The target is a bacterial 2'-5' RNA ligase, or possibly one domain of it.

Target sequence: MRKLLNELRNDLSLICPTHIQRPEEVFFPHITLVPEQSLYGVPWGPRIACISIKLWSRYAGTLEILRLGYEVEQRLYAFSPFSLKLMESSLHLLKDERTRLYKLRLKALLPGRNV

Starting nanobody sequence: QVQLQESGGGLVQAGGSLRLSCAASGGSNTSGDAAWFRQAPGKAREFAAGISADGSRTDYEDSVKGRFTISRDNAKNTMYLQMNSLKPEDTAVYYCAALYEEPGDPDEDTIIQRYWGKGTQVTVSS

The two are predicted to dock like this:
């Protein structure tokens, strides 16, 4: 999990500032990586980790989040060495009518401990 | 349900020009922010140009800035990409995209819907 999050942070930081979990002070745009509950395979098999990726924008309109969101998706598609699967994505204007959120939920295949 | 249809692609010699069109139909009567993406052979789809719903703001990828111009005619629900000084590296399938903010319950976040066209081929020969 920690190695996966660090590699994602390094790669996605090429797009905009990327943080693991909530940063205390934020500028827009930025990305947050939120580790979720791990999913298990069989004890001797590969493990599944769940991660939420959140892209935050305060650009007036949707052009910034459209462009940056697509760049995030392309980097995730090409991401190595971990195998990632995009499970869900959603795009919202938050209730403040100013902040736009692009949320992606991923599964990552982690190597098994004894394989 | 919004549908997007690209047109105007084709074969052109380097240094030539093409104009792409993207017509929107079948959806709400509100215009959304829109963009052109392109996908060259063996490469990922990438942003080329974008335009705000009212046409007041535009954005361009550096490789097309000064050569491509995005515009729209909201009375016709159509956006355009004027491509000048075309280069062989501009060869790609060009896709239009549109984003619509659908009003929701005041206590809920607004969902932003994304729509894609089927693409139109642009081939620039040397």
């Amino acid at each position: 999990m920690r190695k996966l999050l660090n590699e994602l942070r390094n790669d996605l930081s090429l797009i905009c500032p990327t943080h693991i979990q909530r940063p205390e002070e934020v500028f827009f745009p930025h990305i947050t990586l939120v580790p979720e509950q791990s999913l298990y395979g069989v004890p001797w098999g590969p493990r599944i980790a769940c991660i939420s990726i959140k892209l935050w924008s305060r650009y007036a309109g949707t052009l910034e989040i459209l462009r940056l969101g697509y760049e995030v998706e392309q980097r995730l598609y090409a991401f190595s060495p971990f195998s990632l699967k995009l499970m869900e994505s959603s795009l919202h204007l938050l209730k403040d009518e100013r902040t736009r959120l692009y949320k992606l939920r991923l599964k990552a295949l982690l190597p098994g401990r004894n394989v | 349900q919004v549908q997007l249809q690209e047109s105007g692609g084709g074969l052109v010699q380097a240094g030539g020009s093409l104009r792409l069109s993207c017509a929107a139909s079948g959806g709400s009567n509100t215009s959304g922010d829109a963009a052109w993406f392109r996908q060259a052979p063996g490469k990922a789809r990438e942003f080329a140009a974008g335009i705000s719903a009212d046409g007041s703001r535009t954005d361009y990828e550096d490789s097309v800035k000064g050569r491509f111009t995005i515009s729209r005619d909201n009375a016709k629900n159509t956006m355009y990409l004027q491509m000048n000084s075309l280069k062989p590296e501009d060869t790609a399938v060009y896709y239009c995209a549109a984003l619509y903010e659908e009003p929701g319950d005041p206590d809920e976040d607004t969902i932003i819907q994304r729509y894609w066209g089927k693409g139109t081929q642009v081939t620039v020969s040397s």

The site on the target had two parts: a loop and helix running from Y59 to Q74, and a neighboring strand, L91 to L93. In the starting design, the binder's CDR1, CDR2 and framework lay against the loop and helix, while its CDR3 touched the helix and paired with the strand. Every structure and outcome here is a computed prediction, and none was measured in the lab. Each mutant was made from the baseline, meaning the best design up to that point, and compared with it.

## Mutant 1: D33L+L99I

Binder D33 hydrogen-bonded to target T62 and touched L63, while binder L99 rested on target T62 and L66. After D33L+L99I, predicted affinity was far lower. I99 kept both partners, but L33 made no steady contact. Leucine's side chain cannot hydrogen-bond, which probably contributed, although the replacements were not separated.

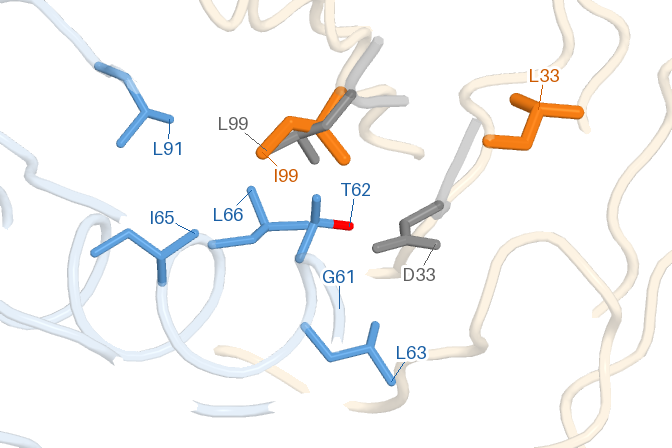
D33L and L99I near target T62, L63 and L66, with old side chains gray, new ones orange and target residues blue. Only one of the repeated predictions is pictured each time, with dashes for its possible hydrogen bonds; the text counts only contacts that most of the models share.

## Mutant 2: A35P+D107P

Binder A35 grazed target L66, and binder D107 grazed target K95. The prediction suggested little change in affinity, and the baseline stayed. P35 packed against target L66, but binder E101 lost its salt bridge to target R100, so gains and losses may have cancelled.

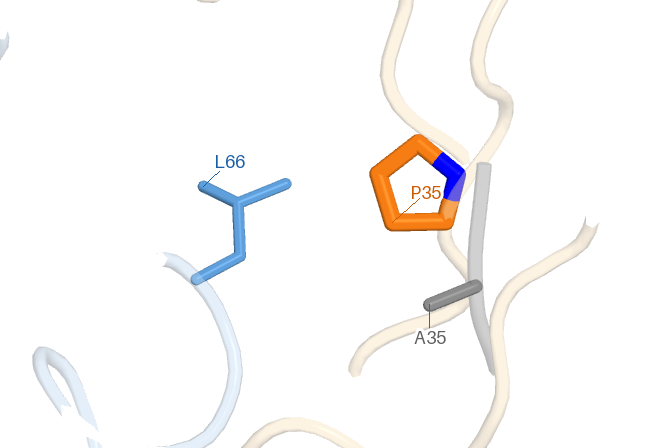
A35P beside target L66.

## Mutant 3: A34Y+R57L+D109Y

Binder A34 brushed target L63, while R57 and D109 hydrogen-bonded to the target backbone at A60 and K95, respectively. This form was predicted to grip far less tightly. L57 met target Y59 and Y109 retained packing on target H92 and L94, but both backbone bonds vanished. Packing apparently did not make up for them.

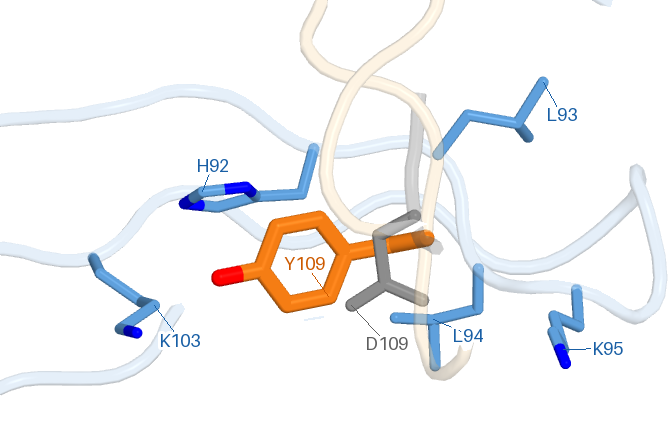
D109Y among target H92, L94 and K95.

## Mutant 4: G50H+L99I

Binder G50 scarcely reached target L63, and L99 lay on target T62 and L66. The mutant was expected to be about as able to bind, and was not kept. H50 hydrogen-bonded to target T62 and packed against L63, while I99 kept the old contacts. That tolerance made D33L the likelier culprit in mutant 1.

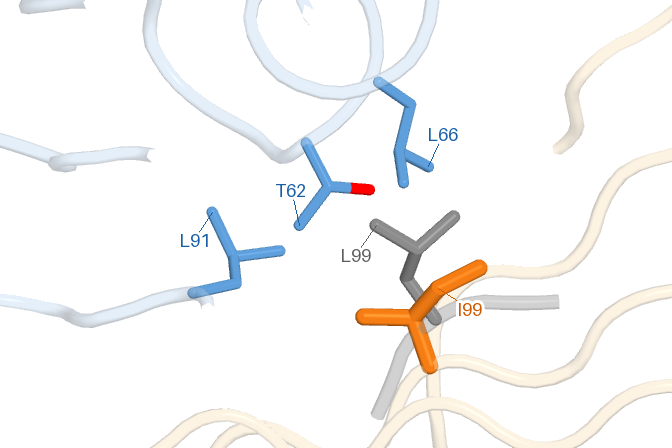
L99I near target T62, L66 and L91.

## Mutant 5: G50M+D109E+R114K

Binder G50 sat near target L63, and D109 held the target backbone at K95. Binder R114 formed a salt bridge with target E73 and hydrogen bonds with S89 and Y102. The replacements likely made a looser binder, by the prediction. M50 gained packing and E109 a salt bridge to target K103, but the K95 bond went, and K114 only grazed target L66. Positive charge alone seemed unable to reproduce arginine's network.

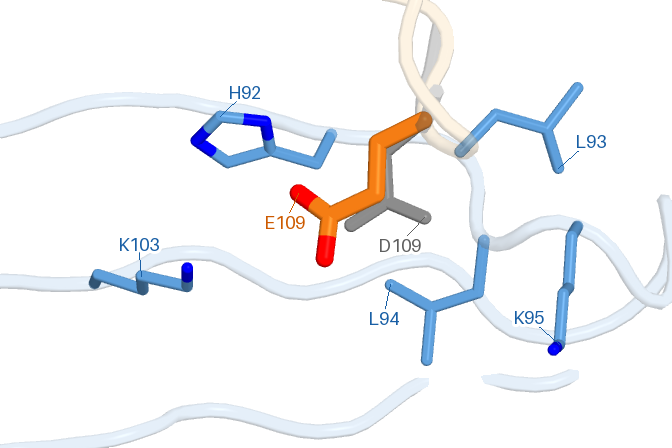
D109E near target H92, K95 and K103.

## Mutant 6: R57S+L99F+I111L

Binder R57 bonded to target A60, L99 touched target T62 and L66, and I111 skimmed the target strand. In the modelled complex, the mutant bound more favorably and became the baseline. S57 and L111 made only glancing contacts, and F99 packed against target L66. Binder E46 newly reached target Q74, and binder F47 target L66, so the framework may have settled better.

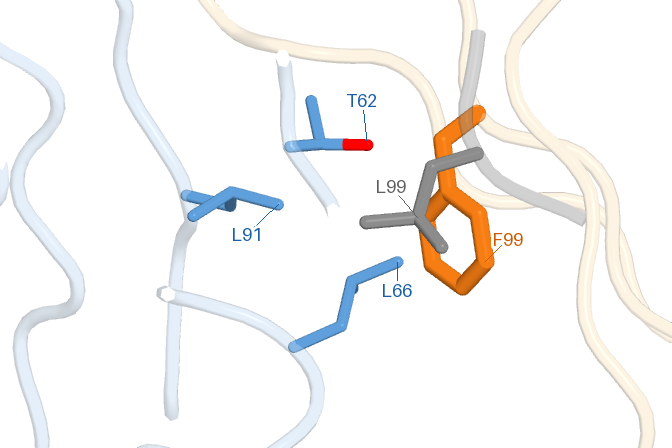
L99F near target T62, L66 and L91.

## Mutant 7: D33E+G50V+F99Y

Binder D33 bonded to target T62, G50 lay near target L63, and F99 rested on target L66. With these replacements, computed affinity fell sharply. The binder could not be placed reliably, so no contacts explain the loss, though enlarging all three side chains may have caused crowding.

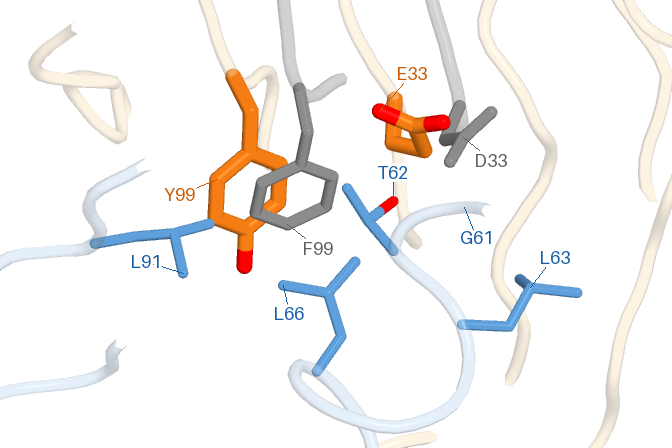
D33E and F99Y near target T62, L63 and L66.

## Mutant 8: G50I+L111T

Binder G50 and L111 only brushed the target, at L63 and at S90 to H92, respectively. The prediction flagged a large affinity loss. I50 packed against target L63 and L66, and T111 against target H92, but the framework contacts gained in mutant 6 disappeared. The branched isoleucine may have nudged the framework off the helix.

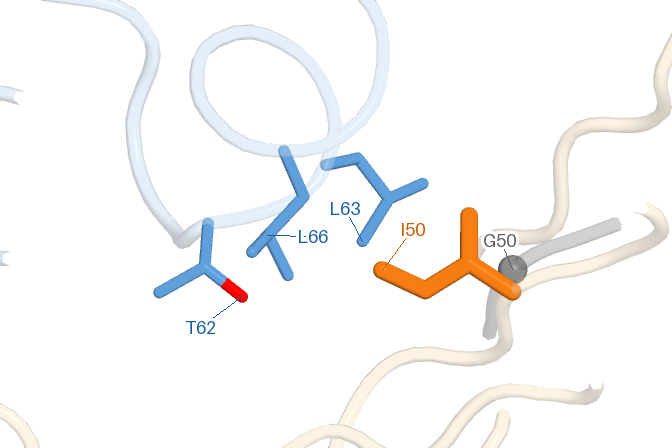
G50I near target T62, L63 and L66.

## Mutant 9: D33Y+S52H+F99G

Binder D33 held target T62, S52 grazed target L63, and F99 covered target L66. The modelled grip was far weaker, with no dependable binding orientation. Plausibly, tyrosine could not mimic the aspartate's hydrogen bonds and glycine left a hydrophobic patch uncovered.

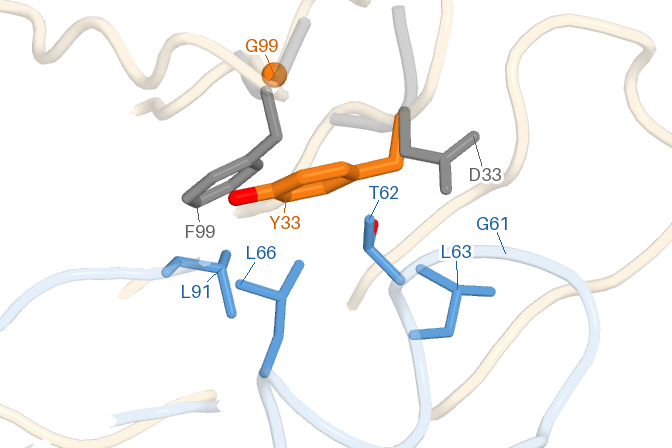
D33Y and F99G overlaid on the baseline pose, near target T62, L63 and L66.

## Mutant 10: D33G+G50F+F99L

Binder D33 bonded to target T62, G50 hardly touched target L63, and F99 contacted target L66. This mutant was predicted to be far less able to bind. F50 and L99 both packed against target T62 and L66, but G33 offered only a backbone hydrogen bond, and the framework lost target Q74. Added hydrophobic contact apparently could not offset those losses.

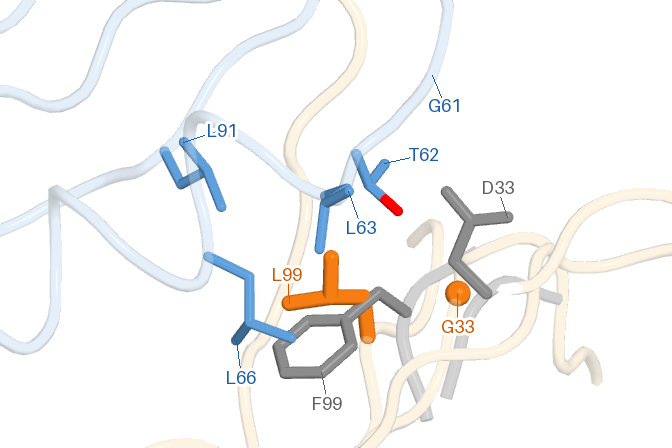
D33G and F99L near target T62, L63 and L66.

## Mutant 11: E101V+E108W+R114L

Binder E101 paired with target R100, E108 skimmed target K95, and R114 now hydrogen-bonded to target Y70 and S89. The replacements gave a far looser binder in the prediction. No trustworthy pose emerged, so blaming the loss of polar CDR3 contacts remains an inference.

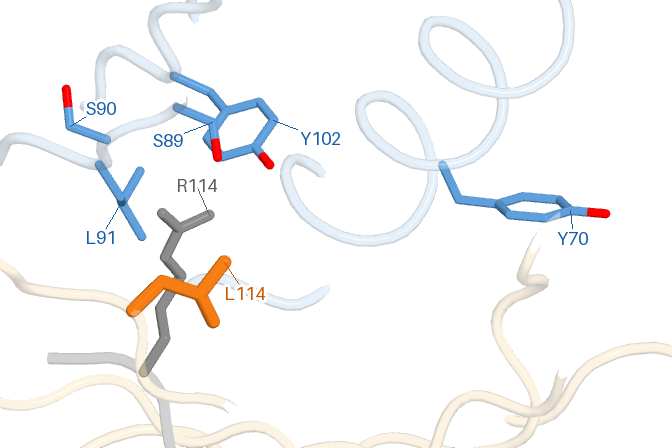
R114L near target Y70, S89 and L91.

## Mutant 12: I51V+D59G+I112L

Binder I51 grazed target L63, and binder D59 formed a salt bridge with target R67. Binder I112 paired backbone to backbone with target L91 and packed along that strand. Computed binding was far less favorable, and the placement uncertain. Removing the salt bridge may have hurt, as may losing isoleucine's strand-favoring beta branch.

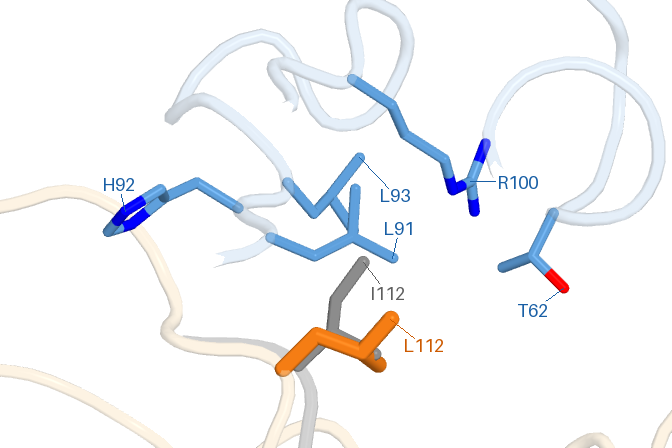
I112L near target L91, H92, L93 and R100.

## Mutant 13: G32L+S57R+L111P

Binder G32 had no steady contact, S57 brushed target Y59 and L63, and L111 skimmed the target strand. After these replacements, predicted affinity was higher, and the mutant became the baseline. R57 regained its bond to the backbone of target A60, while L32 and P111 made little or no contact. That bond may have helped, and proline may have stiffened CDR3.

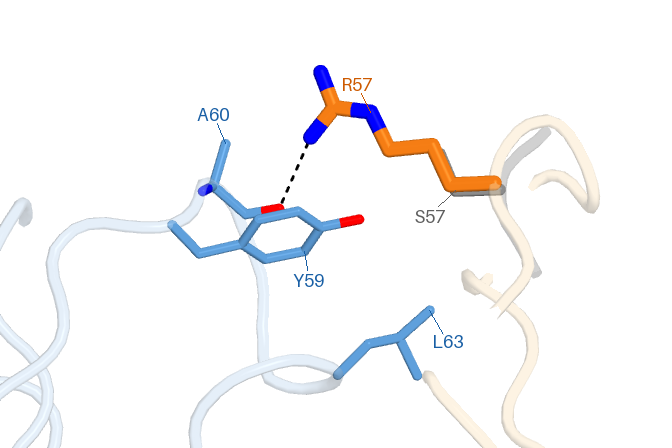
S57R near target Y59, A60 and L63.

## Mutant 14: S31P+F99L

Binder S31 made no steady contact, and F99 lay on target L66. The prediction pointed to an affinity gain, and both replacements were carried forward. P31 stayed off the target, but L99 reached target T62, L66 and L91, and binder L32 and D33 now packed against target T62. Proline may have shaped CDR1, with leucine fitting between helix and strand, but neither was tested alone.

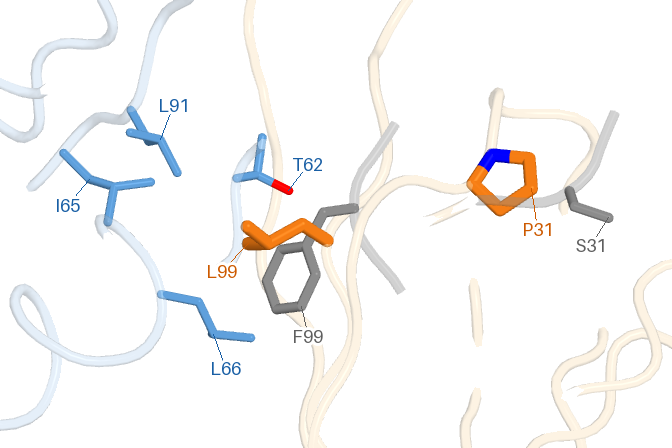
S31P and F99L with target T62, L66 and L91.

## Mutant 15: A34I+D109S+R114N

Binder A34 grazed the target helix, D109 bonded to target K95, and R114 paired with target E73. This form was expected to hold the target far less tightly. I34 remained marginal, S109 lost the K95 bond, and N114 lost the salt bridge, while CDR1 shed contacts with target T62. The shorter, neutral side chains in CDR3 probably could not hold the old partners.

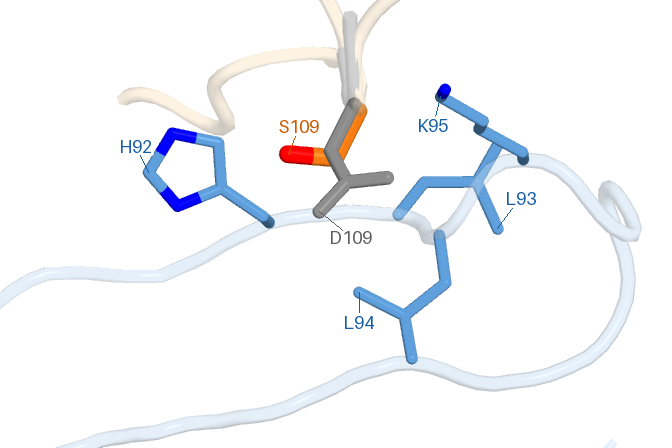
D109S near target H92, L94 and K95.

## Mutant 16: T110Y+P111Y+I112Q

Binder T110 and I112 made backbone hydrogen bonds with target L93 and L91, and P111 rested on target H92. The mutant was computed to be far less able to bind, and had no reliable pose. Strand pairing may have failed with two bulky rings and a polar residue in place of isoleucine.

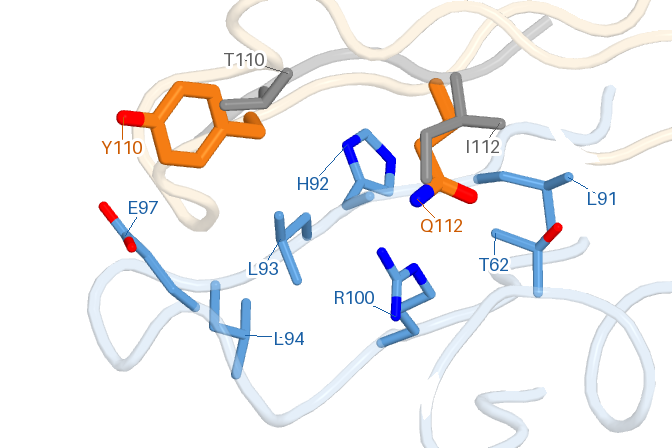
T110Y and I112Q near target L91, H92 and L93.

## Mutant 17: D33Y+A35L+E101Y

Binder D33 hydrogen-bonded to the backbone of target T62 and L63, A35 brushed the target helix, and E101 grazed target L93. The prediction was a far looser binder with no well-defined placement. Losing the aspartate and adding bulk beside the helix were plausible causes.

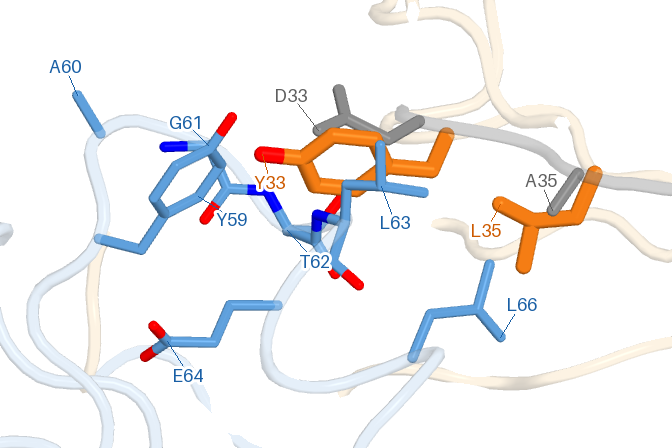
D33Y and A35L overlaid on the baseline pose, near target T62, L63 and L66.

## Mutant 18: D33F+G50L

Binder D33 held the start of the target helix, and G50 lay near target L63. In the model, the mutant bound far less favorably and found no convincing pose. Phenylalanine cannot take over a carboxylate's hydrogen bonds, though the leucine may also have contributed.

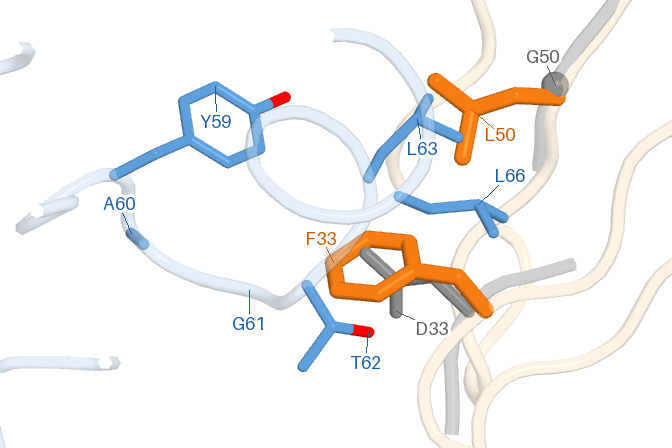
D33F and G50L overlaid on the baseline pose, near target T62, L63 and L66.

## The best design

Mutant 14 was the best overall, with predicted binding far better than the start. It differed only by S31P+G32L+I111P, since positions 57 and 99 had returned to their original residues.

Final sequence: QVQLQESGGGLVQAGGSLRLSCAASGGSNTPLDAAWFRQAPGKAREFAAGISADGSRTDYEDSVKGRFTISRDNAKNTMYLQMNSLKPEDTAVYYCAALYEEPGDPDEDTPIQRYWGKGTQVTVSS

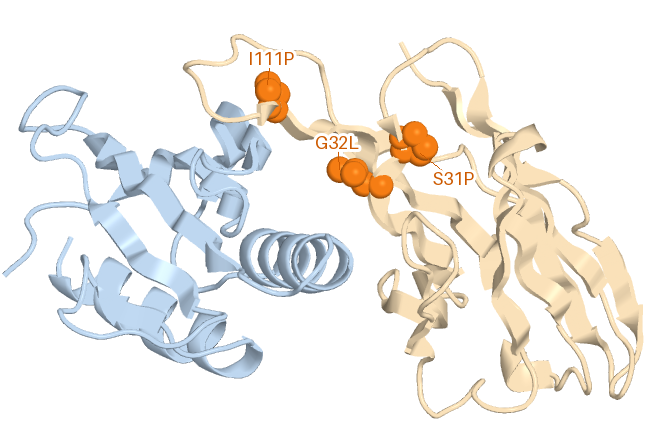
The final complex, with the target pale blue, the binder pale orange and side chains that differ from the start as orange spheres.

## What this target wants

At the start of the target helix, the predictions favored aspartate at binder position 33, hydrogen-bonding to target T62 and L63. Every mutant that replaced it fared far worse, though always alongside other replacements. Around the helix they favored a hydrophobic residue at binder position 99 over target L66, binder R57 on the backbone of target A60, and acidic binder D59 against target R67. Binder F37, R45 and W116 covered target Y70 but were never varied.

Along the strand, the predictions favored backbone pairing through binder T110 and hydrophobic I112, flanked by binder D109 reaching target K95 and binder R114 reaching target E73. The lasting gains came with prolines and a leucine at binder positions that originally made little or no contact. The changes to avoid were trading polar anchors for bulk and assuming that similar residues, such as lysine for arginine, were interchangeable. Filling the space at binder G50 often added contacts, but no mutant that did so improved predicted binding.